Q: The target is a biotin-dependent enzyme from Rikenellaceae, possibly just one domain of it, and the binder is a nanobody, numbered sequentially along its chain.

Target: MSKKEELNPDYTTFIIDDTKYETIVPTKVSNRKAWERPNPNMITSFLPGTILELYVKEGDVVKAGDKLLLFEAMKMHTAITAPFDATVKAIKISTGDKVPKGELLIELK

Starting nanobody: QVQLQESGGGLVQAGGSLRLSCAASGSIYGIYAMGWYRQAPGKQREFVAISIGEQTNYAGSVKGRFTISRDNAKNTVYLQMNSLEPEDTAVYYCNVPDSFGDYWGQGTQVTVSA

A model of the two together, with the target as the first chain:
Amino acid sequence: MSKKEELNPDYTTFIIDDTKYETIVPTKVSNRKAWERPNPNMITSFLPGTILELYVKEGDVVKAGDKLLLFEAMKMHTAITAPFDATVKAIKISTGDKVPKGELLIELK
Amino acid sequence: QVQLQESGGGLVQAGGSLRLSCAASGSIYGIYAMGWYRQAPGKQREFVAISIGEQTNYAGSVKGRFTISRDNAKNTVYLQMNSLEPEDTAVYYCNVPDSFGDYWGQGTQVTVSA
């Protein structure tokens, strides 16, 4: 019930602390499980933004570093690239889509 | 897992300059953006500058005085702060946006005396 002040490694909040927040942030040792990133095959948006261009289609084979899509955030553009060699399993977005942070864009296999 | 380490903060007189650095280490594949935020006592954290890809953007209050740059080979972002004013006094935090929770450094104190 009173979890309103708990910060999960919460996106933006717990950074400086000189007092209580050091104790609210789970100590890295005691509360940190061996959480790994969610499925690394899921390519997600790192900020809210707009899909400007797709460079791949479902079924394409890509190598690490290959551009998957052009992404606009904060009026700036960057390519989102393949983190490793993979095949494009699914594309969840279309050119022109506006997406929130954390949206699944492309699934790899 | 990404770890961020800031450095370069300190005490400086108004009109002076400081250069902050933030090095990223750990599992650092796919870092598209690195930036700086600051928090003055009693205030909410506010955006200062960000580099996304090869482009940059700044808060209006620092535009023209601060310059962000990156050395991608070192996964390091810098903030050159010129013409510092007492209002720039804050803890400065390095930030890397990420889908599952941003990465933040521990912060470096910048204090600008009149």
């Amino acid at each position: 019930m009173s979890k309103k002040e708990e910060l999960n490694p919460d996106y933006t909040t717990f950074i400086i602390d000189d007092t209580k927040y050091e104790t609210i942030v789970p100590t890295k040792v005691s509360n940190r499980k061996a959480w790994e990133r969610p499925n690394p095959n899921m390519i997600t948006s790192f900020l809210p933004g707009t899909i400007l261009e797709l460079y791949v289609k479902e079924g394409d084979v890509v190598k690490a570093g290959d551009k998957l899509l052009l992404f606009e955030a904060m009026k700036m553009h960057t390519a989102i690239t393949a983190p490793f060699d993979a095949t494009v399993k699914a594309i969840k977005i279309s050119t022109g889509d506006k997406v929130p942070k954390g949206e699944l864009l492309i699934e790899l296999k | 897992q990404v770890q961020l380490q800031e450095s370069g903060g300190g005490l400086v007189q108004a009109g002076g300059s400081l250069r902050l650095s933030c090095a990223a280490s750990g599992s650092i594949y796919g870092i598209y953006a690195m930036g700086w935020y600051r928090q003055a006592p009693g205030k909410q954290r506010e955006f200062v500058a960000i580099s996304i890809g090869e482009q940059t953007n700044y808060a209006g209050s620092v535009k023209g005085r601060f310059t962000i740059s990156r050395d991608n080979a070192k996964n390091t972002v810098y903030l050159q702060m010129n013409s510092l004013e007492p209002e720039d006094t804050a803890v400065y935090y390095c930030n890397v946006p990420d889908s599952f929770g941003d990465y933040w450094g521990q912060g470096t104190q910048v204090t600008v005396s009149a």

How does the starting design sit?

A: All structures and binding effects here are computed, not measured. The binder's CDR1 lies against the target's Phe46, Thr78, Ile80 and Pro83. CDR2 and framework Phe47 cover the target stretch from Ala73 to Thr78. CDR3 meets the target's Arg37, Pro38, Thr44, Ser45, Leu47 and Lys101.

Q: Binder Thr56, in CDR2, only grazes the target's Met76. Is the T56W variant predicted to bind more strongly than the start, or more weakly?

A: Neither; it comes out about equal, so the start remains the current lead. The pose shifts and binder Gln55 picks up packing on the target's His77, but tryptophan still just brushes Met76. Its extra surface seems to go unused.

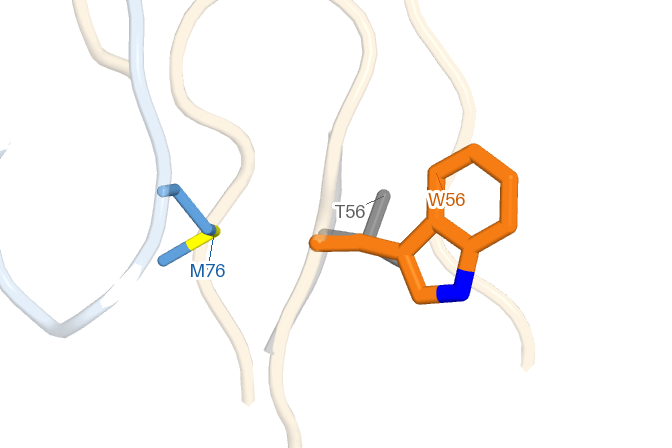
T56W beside the target's Met76, with the old side chain gray, the new one orange and target residues blue. Each close-up shows one of several predicted models, with close polar atoms joined by dashes; the text follows the consensus of the predictions, so the two can differ.

Q: Binder Tyr32, in CDR1, packs against the target's Phe46, Thr78 and Ile80 and hydrogen-bonds to the Thr81 backbone. What is the verdict on Y32H?

A: Strongly unfavourable; predicted binding drops sharply, and no reliable pose emerges. Histidine is smaller and more polar, so it probably cannot both cover that hydrophobic patch and reach the backbone.

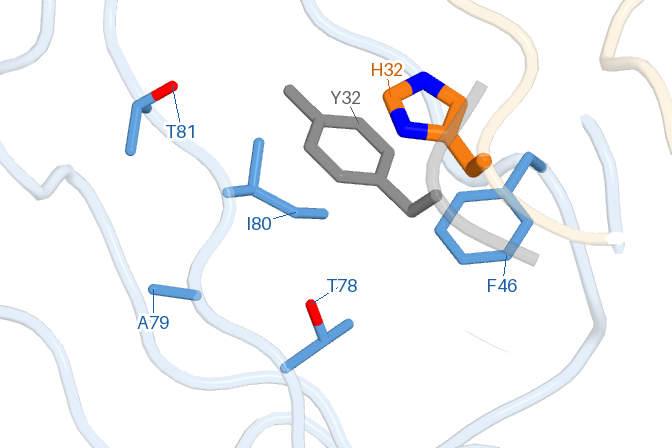
Y32H with the target's Phe46, Thr78, Ile80 and Thr81.

Q: Binder Asp98, in CDR3, forms a salt bridge with the target's Arg37, and its backbone hydrogen-bonds to Lys101. What happens with D98N?

A: Predicted binding improves, making this the current lead. Asparagine gives up the salt bridge but keeps the backbone bond, and in the shifted pose binder Tyr29 hydrogen-bonds to the target's Gly65 backbone. Perhaps the salt bridge did little to repay the cost of stripping water from the charge.

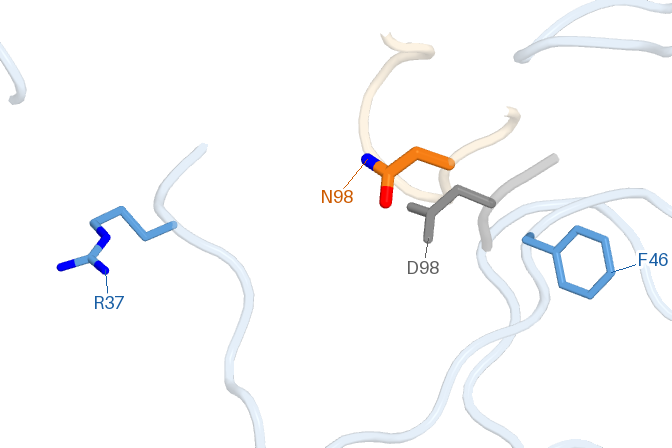
D98N with the target's Arg37 and Phe46.

Q: Binder Asp102, also in CDR3, has a salt bridge with the target's Lys101. Can you sum up the effect of D102Y?

A: Reduced binding is predicted. Tyrosine packs against the target's Leu47 and Lys101, while the pose moves and binder Tyr29 loses Gly65 and Ala82. The new packing apparently cannot replace the charge pair.

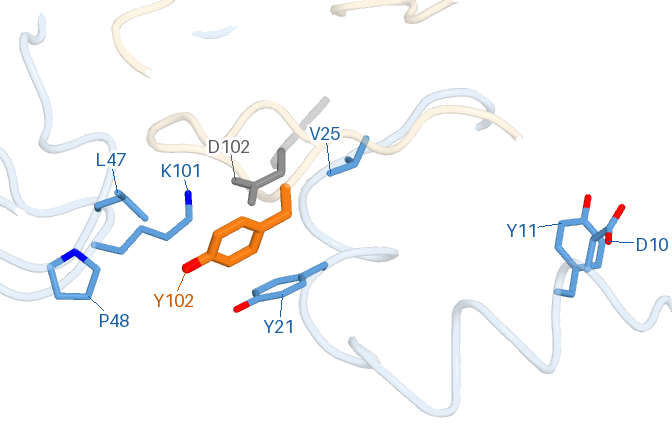
D102Y with target residues including Leu47, Pro48 and Lys101.

Q: D102N puts an amide in place of that same salt-bridging aspartate. Stronger or weaker than the current lead?

A: Much weaker, by prediction. Asparagine hydrogen-bonds to the target's Lys101, as does the backbone of binder Gly101, and Tyr29 loses the same contacts. With the shape nearly unchanged, the missing charge is the likely cause.

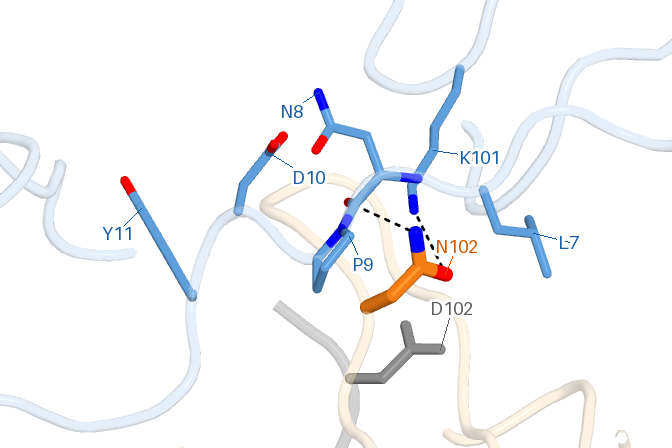
D102N with target residues including Asp10, Tyr11 and Lys101.

Q: Binder Ser99, in CDR3, hydrogen-bonds to the target's Thr44 and the Ser45 backbone. How would you judge S99R?

A: Very unfavourable; computed binding falls steeply, with no dependable pose. Serine sits close against the target chain, where a long, charged arginine probably has no room.

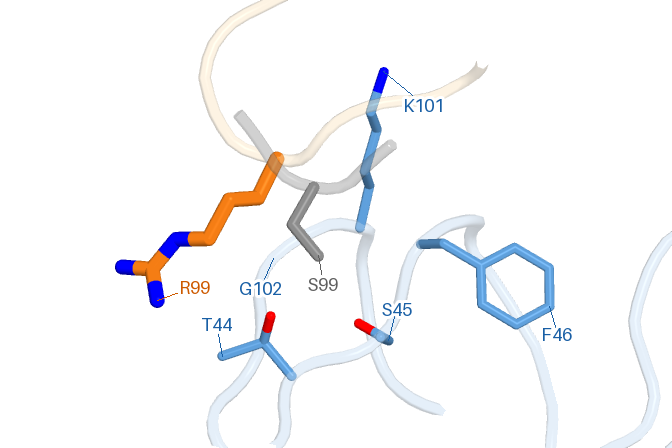
S99R with the target's Thr44, Ser45, Phe46, Lys101 and Gly102.

Q: Binder Pro97, in CDR3, rests on the target's Leu47. What if we go with P97V?

A: Binding is predicted to get far weaker, and the placement becomes uncertain. Valine is also hydrophobic, so what matters may be the way proline's ring constrains the loop.

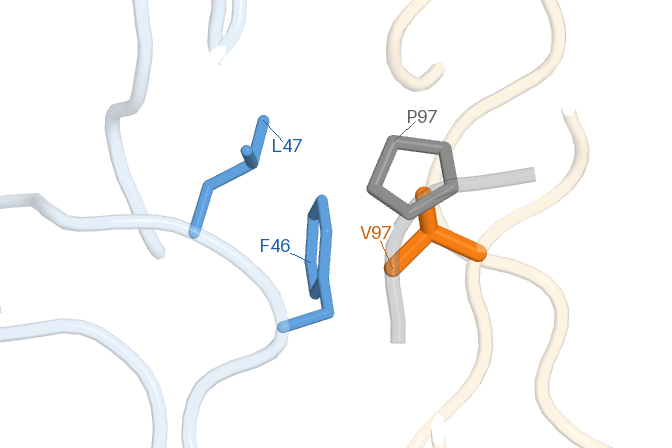
P97V laid onto the earlier design's pose, with the target's Phe46 and Leu47.

Q: Y32F removes the hydroxyl from binder Tyr32, which touches the target's Phe46, Thr78 and Ile80 and bonds to the Thr81 backbone. What is the consequence?

A: Lower predicted binding. Phenylalanine keeps Phe46 and Ile80 but loses Thr78 and the hydrogen bond. Together with Y32H, this suggests the site uses both the ring and its hydroxyl.

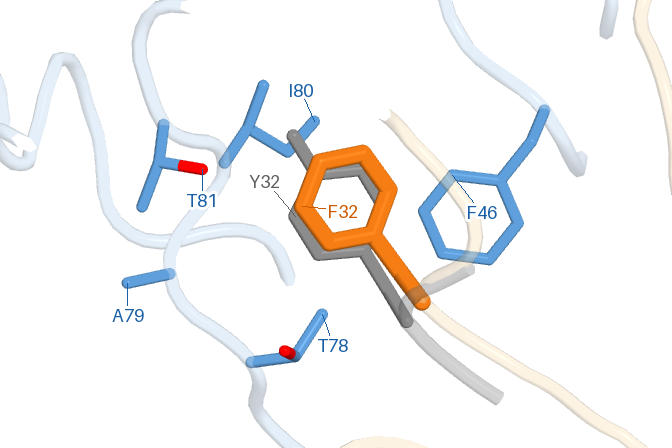
Y32F with the target's Phe46, Thr78, Ile80 and Thr81.

Q: Binder Gly53, in CDR2, lies at the fringe of the target's His77 and Thr78. Does G53N make a stronger binder or a weaker one?

A: A stronger one in the predictions, so it joins D98N in the current lead. Asparagine itself merely skims Thr78, but the pose adjusts. Binder Ile50 gains the target's Met76, Ile52 trades Ala73 and Met74 for Phe46, and Tyr32 loses Thr78. The benefit is probably indirect, through how CDR2 sits.

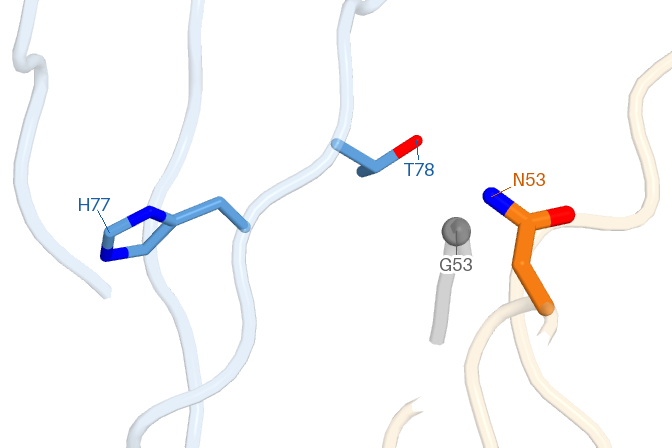
G53N with the target's His77 and Thr78.

Q: Binder Ile52, in CDR2, now packs against the target's Phe46, Met76 and Thr78. Your verdict on I52V?

A: Unfavourable; modelled binding goes far down, and no pose can be trusted. Valine is one carbon shorter and may not span those residues.

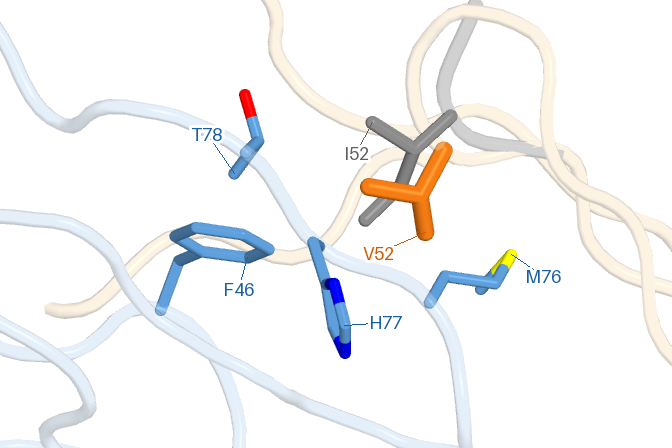
I52V laid onto the earlier design's pose, with the target's Phe46, Met76, His77 and Thr78.

Q: What happens with D102E, which lengthens the binder aspartate paired with the target's Lys101?

A: Predicted binding weakens greatly, without a convincing pose. The charge is preserved, so aspartate's shorter reach seems to matter as well.

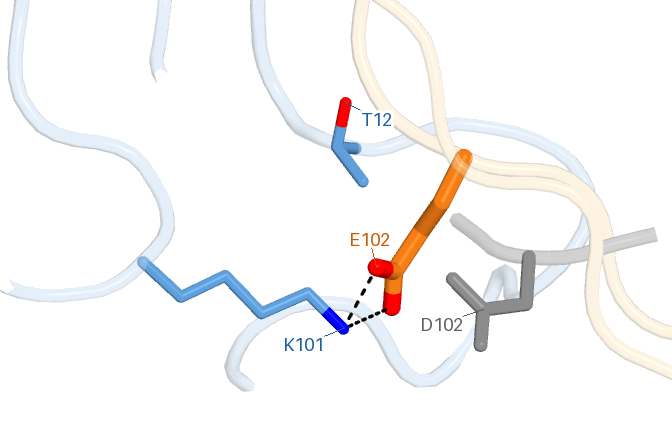
D102E with the target's Thr12 and Lys101.

Q: Back at binder Ser99, bonded to the target's Thr44 and Ser45, how would you summarise S99Q?

A: Sharply reduced binding is expected. Glutamine packs on Thr44 but makes neither hydrogen bond. Binder Asn53 gains a bond to the target's Thr78, while Ile50 loses Met76. The longer side chain probably pushes the binder out of position.

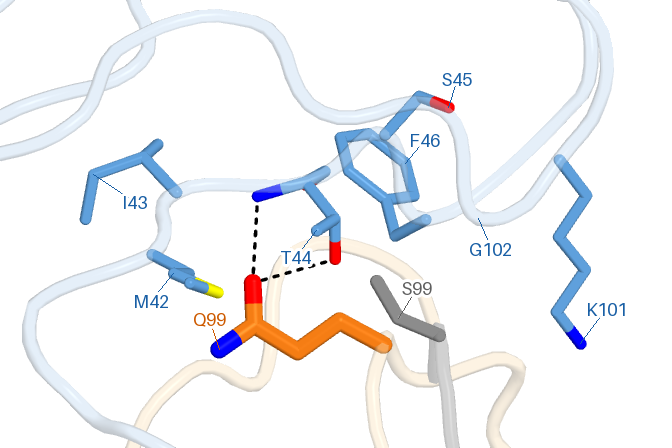
S99Q with target residues including Thr44, Ser45 and Phe46.

Q: S99G removes that serine's side chain, the partner of Thr44 and Ser45. Stronger or weaker than the current lead?

A: Stronger, as modelled, and it is carried forward with D98N and G53N. Glycine only lightly touches the target's Thr44, Ser45, Phe46 and Gly102, but binder Phe100 now packs on Thr44. Letting the loop settle seems worth more than serine's hydrogen bonds.

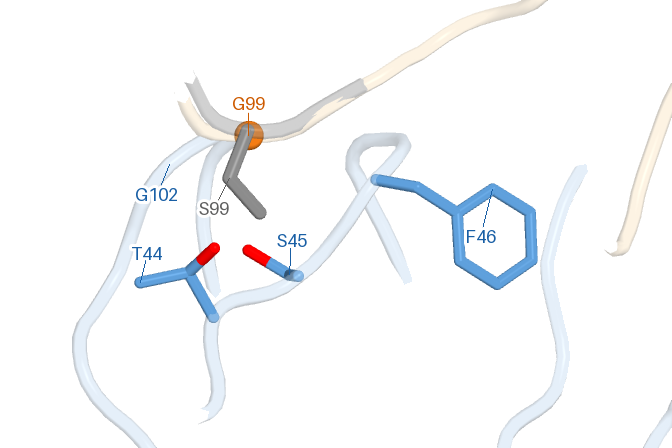
S99G with the target's Thr44, Ser45, Phe46 and Gly102, the old binder laid onto the new pose.

Q: Binder Tyr29, in CDR1, has no consistent target contact in the current lead. What verdict does Y29H get?

A: Neutral; predicted binding is flat, and the lead stays. Histidine hydrogen-bonds to the target's Ala82 backbone and packs on Pro83, but these contacts, probably peripheral, bring no clear gain.

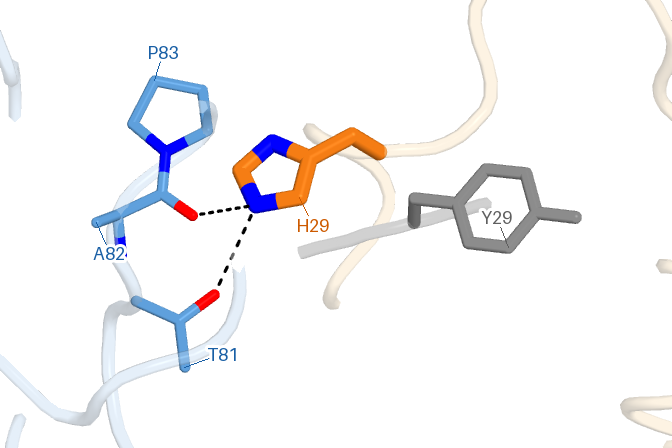
Y29H with the target's Thr81, Ala82 and Pro83.

Q: Binder Gly99 brushes the target's Thr44 to Phe46 and Gly102. What does G99L do?

A: It makes predicted binding much weaker. Leucine packs on the target's Ile43 and Ile80, and its backbone bonds to Thr44. However, the pose moves, and binder Ile50 loses Met76, Pro97 loses Leu47, and Phe100 leaves Thr44 while gaining Pro40 and Pro83. As with arginine and glutamine, bulk here appears to displace better contacts.

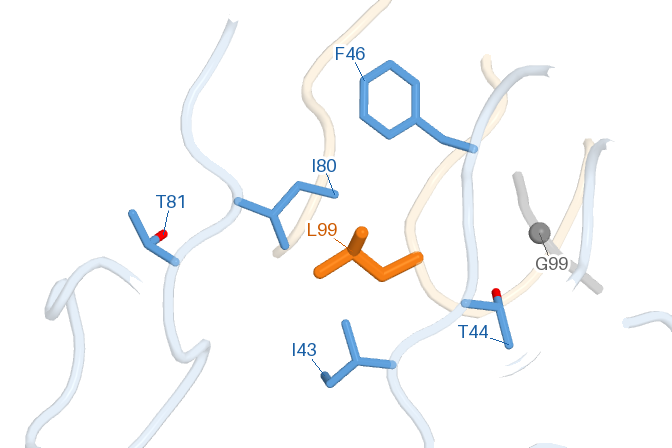
G99L with the target's Ile43, Thr44, Phe46 and Ile80, the old binder laid onto the new pose.

Q: Binder Gln55, in CDR2, packs on the target's Met76 and hydrogen-bonds to the His77 backbone. What is the upshot of Q55T?

A: Greatly reduced binding, by prediction. Threonine keeps Met76 but lacks the hydrogen bond, probably because it is too short. Binder Ile50 also slips off Met76, while Tyr29 picks up the target's Ala64.

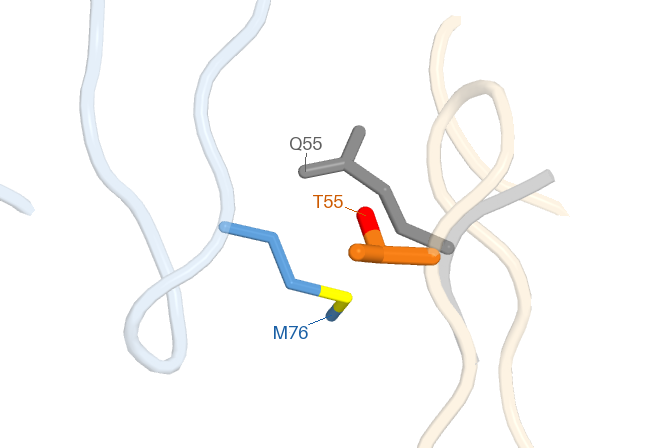
Q55T with the target's Met76, the old binder laid onto the new pose.

Q: Binder Thr56 still only grazes the target's Met76. Is T56L stronger or weaker than the current lead?

A: Weaker, as computed. Leucine makes no closer contact, and binder Ile50 loses Met76 as the pose shifts. The contacts do not explain why leucine costs something when tryptophan, in the starting design, does not.

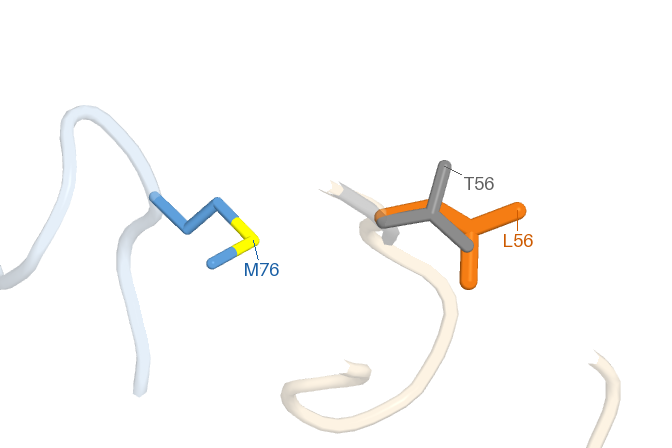
T56L with the target's Met76, the old binder laid onto the new pose.

Q: With Gly99 in place, binder Ile52 still touches the target's Phe46, Met76 and Thr78. What is the verdict on I52V in this setting?

A: Unfavourable; predicted binding goes down, though less steeply than before. Valine holds Met76 and Thr78 but loses Phe46, which supports the idea that isoleucine's extra carbon supplies the reach.

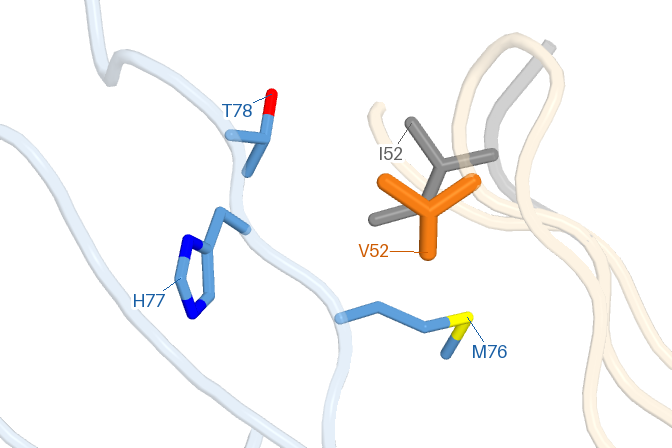
I52V with the target's Met76, His77 and Thr78, the old binder laid onto the new pose.

Q: Binder Phe100, in CDR3, packs against the target's Pro38, Asn39 and Thr44. What happens with F100Y?

A: Nothing much; predicted binding is roughly unchanged, and phenylalanine stays. Tyrosine keeps Pro38 and Thr44 and hydrogen-bonds to the Asn39 and Met42 backbones. Those bonds may only offset the ones its hydroxyl would make with water.

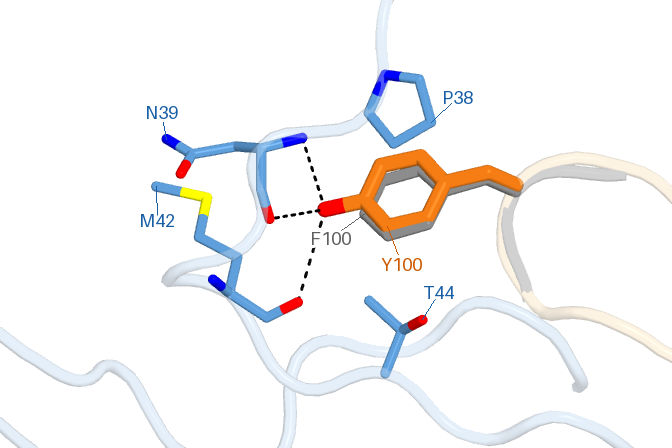
F100Y with the target's Pro38, Asn39, Met42 and Thr44.

Q: Which design is best overall?

A: The one carrying G53N+D98N+S99G. It is predicted to bind far better than the start, with a confidently modelled interface.

Final nanobody: QVQLQESGGGLVQAGGSLRLSCAASGSIYGIYAMGWYRQAPGKQREFVAISINEQTNYAGSVKGRFTISRDNAKNTVYLQMNSLEPEDTAVYYCNVPNGFGDYWGQGTQVTVSA

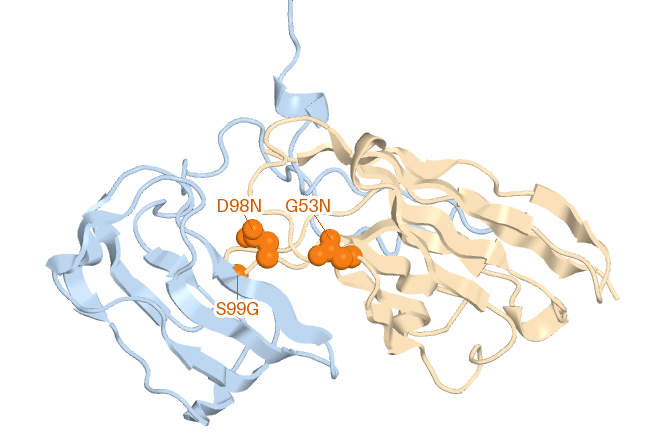
The whole final complex, with the target pale blue, the binder pale orange and side chains that differ from the start as orange spheres.

Q: What does this target want from a binder?

A: The predictions favour close hydrophobic cover of the target's Phe46, Leu47, Met74, Met76, Thr78 and Ile80. On the binder, that means tyrosine at 32, with its bond to the Thr81 backbone, isoleucine at 52 and proline at 97. Binder Ala33, Phe47, Ile50 and Asn57 also line this surface, and Trp104 meets the target's Thr12, though none of these is varied.

They also favour polar side chains of the appropriate length: glutamine at binder position 55 for the target's His77 backbone, and aspartate at 102 for its Lys101. Binder position 99 does best as glycine, next to either phenylalanine or tyrosine at 100. Asparagine is preferred at 53 and 98, apparently for indirect reasons, while the changes at 29 and 56 offer no gain.

The predictions argue against bulk at 99, shorter side chains at 52 or 55, and replacing Tyr32, Pro97 or Asp102, even with close relatives. A new contact is no guarantee of progress when making it disturbs the rest of the interface.